Reading a nanobody interface, swap by swap

The target is a Chloroflexota protein containing a pyridoxamine 5'-phosphate oxidase N-terminal domain. Its site combines strands bearing hydrophobic side chains with nearby loops and helices that carry several arginines.

Target sequence: MAVFTPEQEEYVRARQVCVLGTGKRDGSPQLSMVTYLYDGMYLLISTTRASAKYANARHQPSVAVLVPDGRKQVVVYGTAEILEGKERDAAIIAIRAHQGDPLPADYDLERFGRRLDELRRIVIRVTPERAFSND

The binder is a 120-residue nanobody that starts as: QVQLVESGGGLVQAGGSLRLSCAASGSISKIVAMGWYRQAPGKQRELVAAIFRDGSTFYGDFVKGRFTISRGNAKNTVYLQMNSLSVEDTAVYYCAALTSDGDFGDREYWGQGTQVTVSS

The predicted pose of the binder on its target:
């Protein structure tokens, strides 16, 4: 069964920014503005190991993603996983392409991965489970 | 390459108001969202308010209608009007921006923060 209606999927694919909600240890939400990519299967969000969203998603993988556009919004509930290494590298390359900032085709991918390690970058990969639209 | 400079923080009595400002410079045409976060000692940084390129806004649950985010005429400045302040609003407030491009997947830019202190 598809999580998104066709209209919801088009909406989520076409946008770049959202609010990510993660659960603090006390159960209250932590919210942050993030860029994302929906790749047809997952929502991909790049961040660092130093961020609250990383710390919270690691210990509480149930998350919410609100994608606004004027008065419209789509809210997606799902489960987060942390991508590192080659999976992270591939996700960030895809996110960059979606944002109109592709990695040059001849770039040294090992060097890219090492720089991401140095910058403590990770990707939060959200598997959508439920989606809701207003209206 | 976006630089953010906050101003307007300070000491205020409970029930009072403050207006925070954040000026963006550099590659501002790439900004897709701006907003305010806050961090109290020992707490995680949390989203207070966001304004997106299309003008839509979002507010953290604790705001409860007391704060308003807006953009200036030139679209490179955002404001946070904070009314009915209480001691629980004491924190360092950070301006943040998201861009459509950036180095190594880094799309987030942050100001240095401005202290808001609410006294009873």
């Amino acid at each position: 069964m598809a999580v998104f209606t066709p209209e919801q999927e088009e909406y989520v694919r076409a946008r770049q920014v959202c609010v990510l909600g993660t659960g603090k240890r006390d159960g209250s939400p932590q919210l942050s503005m993030v860029t994302y990519l929906y790749d047809g299967m997952y929502l991909l969000i790049s961040t660092t190991r130093a961020s609250a969203k990383y710390a919270n998603a690691r210990h509480q993988p149930s998350v919410a993603v609100l994608v606004p556009d004027g008065r419209k919004q789509v809210v997606v509930y799902g489960t987060a996983e942390i991508l590192e290494g080659k999976e992270r590298d591939a996700a960030i390359i895809a996110i960059r392409a979606h944002q109109g900032d592709p990695l040059p085709a001849d770039y040294d991918l090992e060097r890219f991965g090492r720089r991401l390690d140095e910058l403590r970058r990770i990707v939060i990969r959200v598997t959508p489970e439920r989606a809701f639209s207003n209206d | 390459q976006v630089q953010l400079v906050e101003s307007g923080g300070g000491l205020v009595q409970a029930g009072g108001s403050l207006r925070l400002s954040c000026a963006a410079s550099g590659s501002i045409s790439k900004i897709v969202a701006m907003g305010w976060y806050r961090q109290a000692p020992g707490k995680q940084r949390e989203l207070v308010a966001a304004i997106f390129r299309d003008g839509s806004t979002f507010y953290g649950d604790f705001v409860k209608g007391r704060f308003t985010i807006s953009r200036g005429n030139a679209k490179n400045t955002v404001y946070l009007q904070m009314n009915s302040l209480s001691v629980e609003d004491t924190a360092v407030y950070y301006c943040a921006a998201l861009t459509s491009d950036g180095d190594f997947g880094d799309r987030e830019y942050w100001g240095q923060g401005t202290q808001v202190t609410v006294s009873s």

All structures and outcomes here are computed rather than measured, with each effect drawn from comparing modelled interfaces. Numbering runs sequentially along each chain, without an antibody scheme. Each mutant is built on and compared with the baseline, the best design so far.

Binder Val32, in CDR1, rests against target Val17. Can you explain briefly how V32I changes binding?

Prediction: It leaves modelled binding about as is. Ile32 still meets Val17, suggesting that either branched side chain serves. Some CDR3 contacts shift, but the swap is not kept.

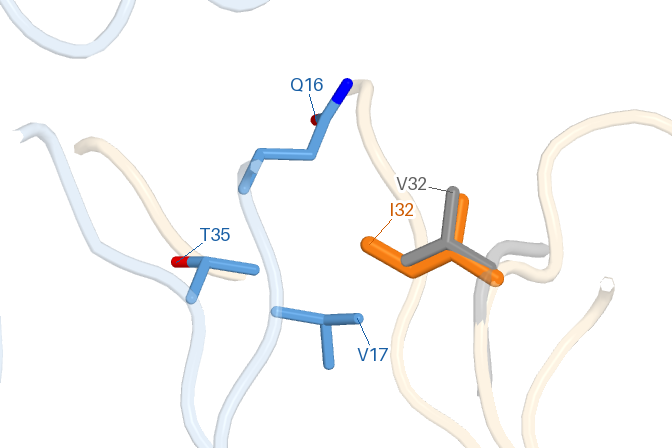
V32I beside target Gln16, Val17 and Thr35, with the old side chain gray, the new one orange and target residues blue. These views use one predicted model apiece and draw its polar contacts as dashes; the description keeps to bonds found in a majority of the models.

Binder Ser56, in CDR2, grazes target Pro68 and Gly70. Can you tell whether S56D damages the interface?

Prediction: Yes, binding is expected to suffer badly. The mutant has no reliable pose and is dropped. Repulsion is a plausible cause, since target Asp69 is nearby and already faces binder Asp54.

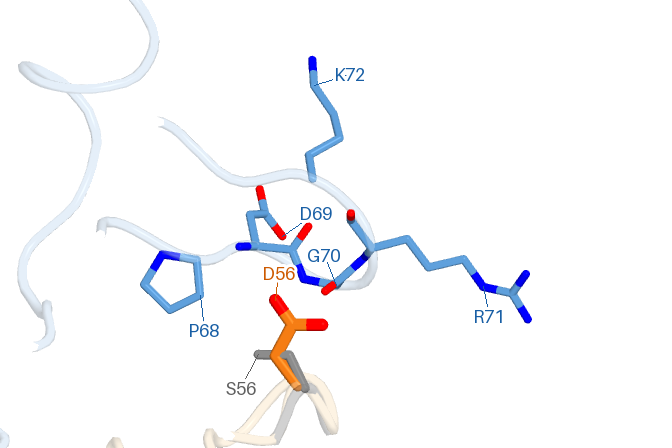
S56D laid onto the earlier design's pose, near target Pro68, Asp69 and Gly70.

Binder Asp103, in CDR3, only brushes target Arg96. What would you expect from D103E?

Prediction: Expect stronger binding, probably. Glu103 forms a salt bridge with target Arg115, and its backbone hydrogen-bonds to Arg96. The neighbouring binder backbone gains bonds to target Ser46 and Thr35. The longer acid may reach Arg115 while letting the loop settle. D103E joins the baseline.

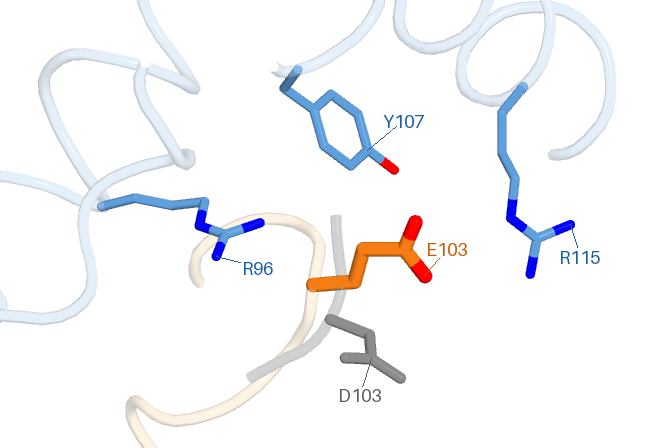
D103E with target Arg96, Tyr107 and Arg115.

Binder Glu103 now engages target Arg96 and Arg115, while the backbone of binder Gly105 bonds to target Thr35 and Gln99. Does E103W with G105Y impair binding?

Prediction: Yes, computed binding is impaired. Trp103 lies against target Tyr107 and Phe112, but the salt bridge is gone, and Tyr105 makes only glancing contacts without the backbone bonds. The new packing apparently cannot repay those losses. Neither swap is kept.

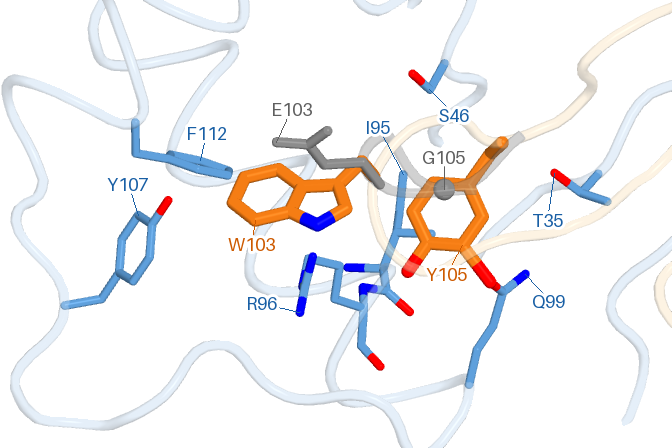
E103W and G105Y among target Thr35, Arg96, Gln99, Tyr107 and Phe112.

Binder Gly35, in CDR1, just reaches target Met33, and binder Ser56 now sits against target Asp69 and Gly70. Is the mutant with G35M and S56L predicted to bind more strongly?

Prediction: No, it appears to bind far more weakly in the model. Met35 contacts Met33 and Leu56 contacts Gly70, but binder Tyr37 loses its packing against target Ser32 and Met33. Methionine may crowd this patch, though either swap could be responsible. The baseline stands.

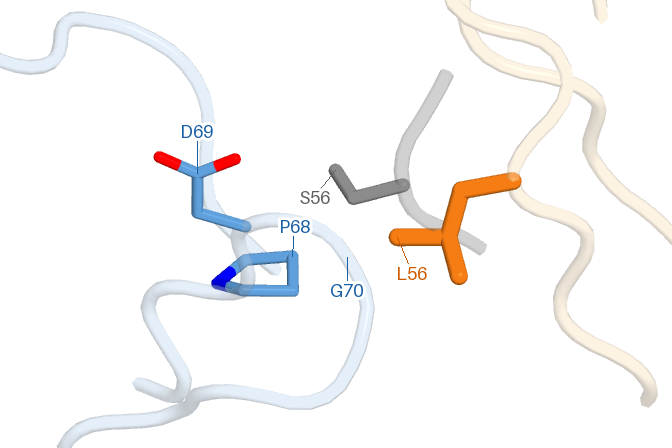
S56L beside target Pro68, Asp69 and Gly70.

Binder Gly35 and Asp101 lightly touch target Met33 and Asp101, respectively, while binder Ser100 meets target Gln99 and binder Asp106 meets target Ser46. How do G35D, S100Y, D101H and D106Y together change binding?

Prediction: They sharply erode predicted binding and are discarded. No dependable pose emerges to show why. A charge beside hydrophobic Met33 is one suspect among several.

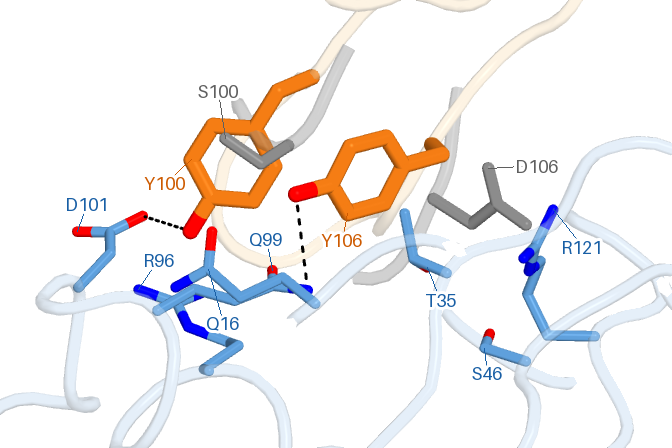
D106Y and S100Y with target Gln16, Thr35, Ser46, Gln99 and Arg121.

Binder Gly105 holds target Thr35 and Gln99 through backbone hydrogen bonds. Would G105A damage the interface?

Prediction: No, binding is expected to hold. Ala105 keeps both bonds and adds contact with target Ile95. There seems to be room for a methyl group, but without a clear gain the baseline is unchanged.

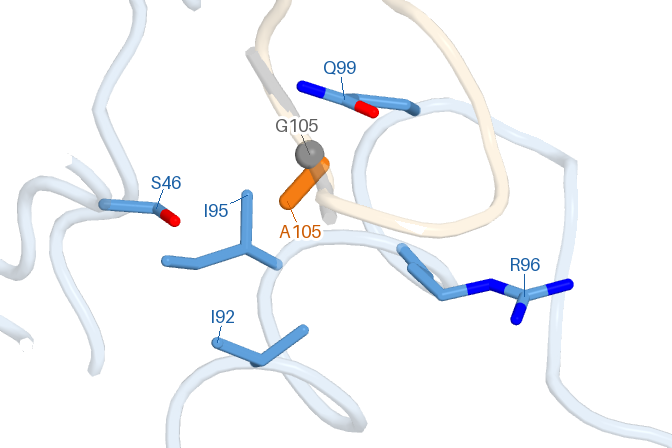
G105A near target Ile92, Ile95, Arg96 and Gln99.

Binder Asp106, in CDR3, leans on target Ser46. What would you expect if D106F were applied?

Prediction: Expect roughly unchanged binding. Phe106 lies against target Thr35 and Ser46, and binder Ser100 gains a hydrogen bond to target Gln16, but binder Gly105 loses its bond to Thr35. Gains and losses may cancel, and the swap is left behind.

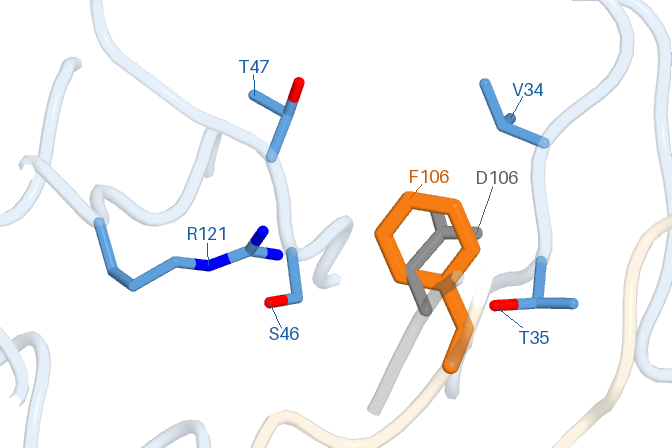
D106F with target Thr35, Ser46 and Arg121.

Binder Phe104 nestles among target Arg115, Leu116, Leu119 and Arg121, its backbone bonded to target Ser46. Binder Gly105 bonds to target Thr35 and Gln99. Does F104T with G105A impair binding?

Prediction: No, the pair improves modelled binding. Thr104 retains the Ser46 bond and Arg121 contact, Ala105 reaches target Ile95, and binder Glu103 now packs against Arg115 and Leu119. Since G105A alone changes little, the gain probably depends on F104T, perhaps because removing the ring makes room for Glu103. Both swaps enter the baseline.

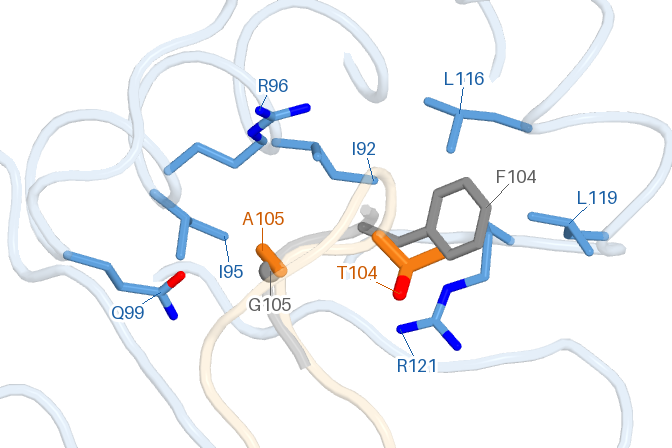
F104T and G105A among target Ile95, Gln99, Leu116, Leu119 and Arg121.

In CDR3, binder Leu98 covers target Met33, Val34 and Thr35, while binder Gly102 skims target Arg96 and Asp101. Is the mutant with L98Y and G102S predicted to bind more strongly?

Prediction: No, its computed binding is far weaker, and it is dropped. Tyr98 keeps those contacts and adds a hydrogen bond to the Met33 backbone, while Ser102 remains peripheral. Binder Glu103 loses target Leu119, and binder Asp106 loses its bond to the Thr35 backbone. The loop may be strained, but the contacts hardly explain so large a fall.

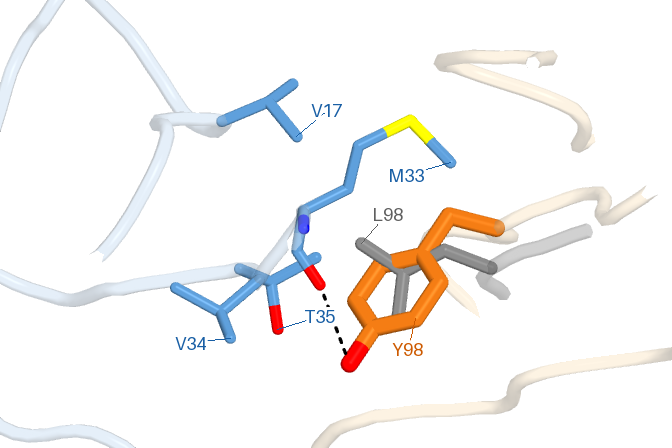
L98Y with target Val17, Met33, Val34 and Thr35.

Binder Lys30 has no lasting target contact, and binder Ser100 grazes target Thr35 and Gln99. Binder Ser56 touches target Pro68 and Asp69 and bonds to Gly70, while binder Asp106 engages target Thr35, Ser46 and Arg121. How do K30R, S56T, S100K and D106S change binding?

Prediction: They boost predicted binding. Thr56 adds packing against Gly70, and Lys100 hydrogen-bonds to target Gln16 while lying along Gln99. Ser106 keeps bonds to Thr35 and Arg121, and Arg30 still has no steady partner. The new contacts may explain the gain, but no swap can be credited alone. All four join the baseline.

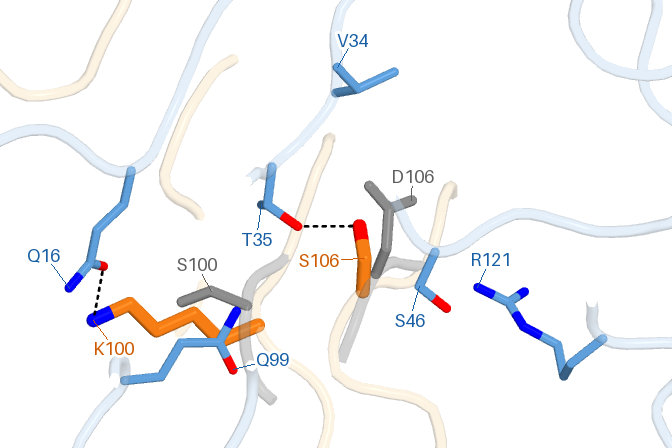
D106S and S100K with target Gln16, Thr35, Gln99 and Arg121.

Binder Ala50, in CDR2, sits against target Met33. Can you tell whether A50D damages the interface?

Prediction: Yes, binding is predicted to suffer severely, and no trustworthy pose is found. The swap would probably bury a charge against methionine, stripping away its water without supplying a partner. Ala50 stays.

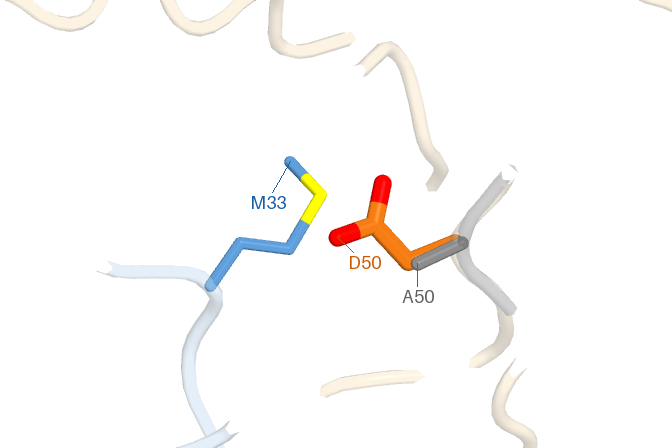
A50D laid onto the earlier design's pose, beside target Met33.

Binder Thr56 lies along target Pro68 to Gly70. Binder Glu103 pairs with target Arg115, Thr104 meets target Ser46 and Arg121, and Ala105 meets target Ile95 and Gln99. What would you expect from T56S, E103D, T104F and A105G together?

Prediction: Expect weaker binding, likely. Asp103 forms salt bridges with target Arg96 and Arg115, and Phe104 reaches target Leu119, yet the swapped positions lose packing against Pro68, Arg115 and Ile95. Close fit may matter more than an extra charge pair. These reversions are not kept.

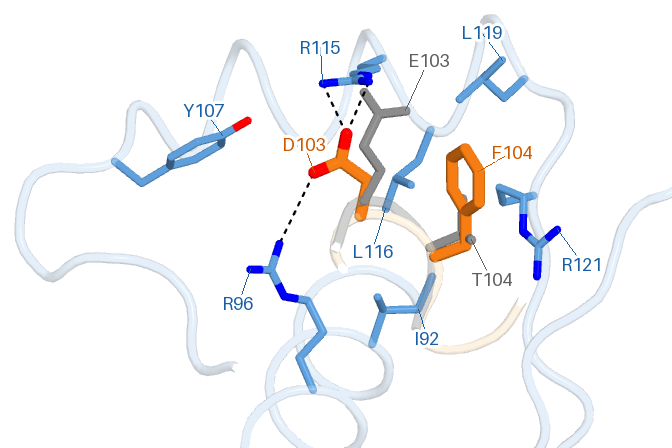
E103D and T104F among target Arg96, Arg115, Leu119 and Arg121.

Binder Asp101 now makes only slight contact with target Arg96 and Gln99. Does D101S impair binding?

Prediction: No, modelled binding is left intact. Ser101 bonds through its backbone to Gln99 and touches the target's own Asp101, which also gains a bond from the backbone of binder Gly102. These additions bring no clear benefit, so the baseline stands.

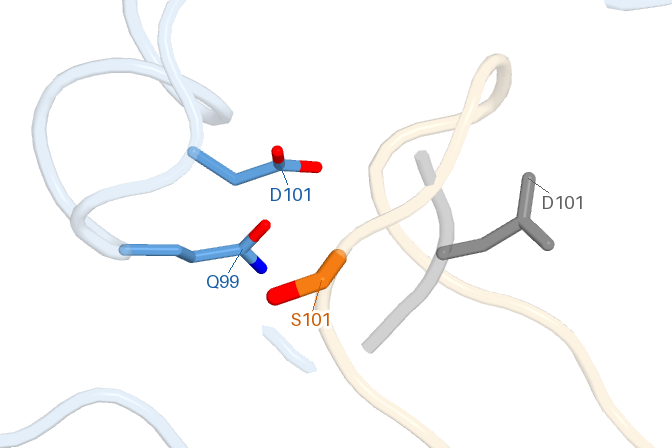
Binder swap D101S beside target Gln99 and Asp101.

Binder Val32 touches target Val17, and binder Thr56 follows target Pro68 to Gly70. Binder Thr104 bonds to target Ser46 and rests on Arg121, while binder Arg107 brushes target Leu119. Is the mutant with V32L, T56D, T104P and R107K predicted to bind more strongly?

Prediction: No, it appears weaker in the model and is set aside. Leu32 keeps Val17, and Lys107 has no stable contact. Asp56 brings like charge near target Asp69. Pro104, which lacks a backbone NH, loses the Ser46 bond, and binder Ser106 loses its bond to Arg121. Repulsion and a disturbed loop may both contribute.

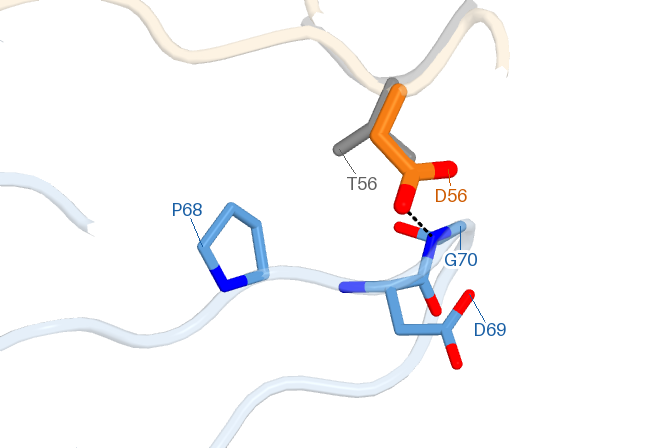
T56D beside target Pro68, Asp69 and Gly70.

The best design overall carries K30R, S56T, S100K, D103E, F104T, G105A and D106S. It is predicted to bind far better than the start, with a confidently modelled interface.

Final sequence: QVQLVESGGGLVQAGGSLRLSCAASGSISRIVAMGWYRQAPGKQRELVAAIFRDGTTFYGDFVKGRFTISRGNAKNTVYLQMNSLSVEDTAVYYCAALTKDGETASREYWGQGTQVTVSS

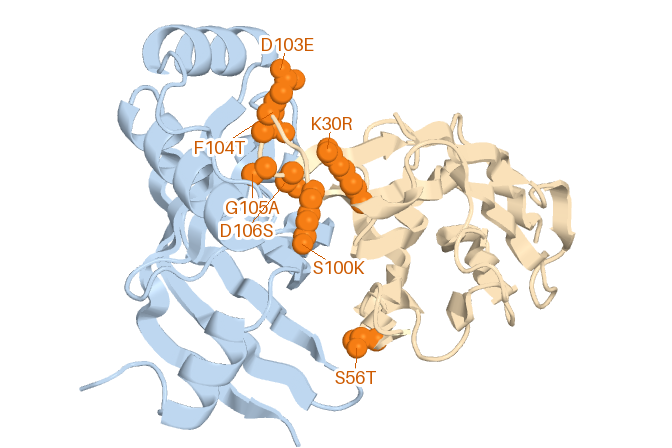
The final complex, with the target pale blue, the binder pale orange and side chains that differ from the start as orange spheres.

The predictions favor a largely hydrophobic face against the target's strands. Binder Tyr37, Leu47, Ala50 and Leu98 gather around target Met33, while binder Phe52 and Phe58 cover target Val17, Val19, Leu31, Leu66 and Pro68. Beside target Asp69, binder position 56 suits a small, neutral hydroxyl side chain.

In CDR3, they favor glutamate at 103 to reach target Arg115, followed by compact threonine, alanine and serine, whose backbones bond to target Ser46, Gln99 and Arg121. Binder Lys100 and Glu108 add polar links to target Gln16 and Lys53, and binder positions 32, 101 and 106 tolerate some variation.

The predictions argue most directly against aspartate at binder positions 50 and 56. Larger residues at 35 and 98, aromatics at 103 and 105, and proline at 104 also look worth avoiding, though that evidence comes only from combined swaps.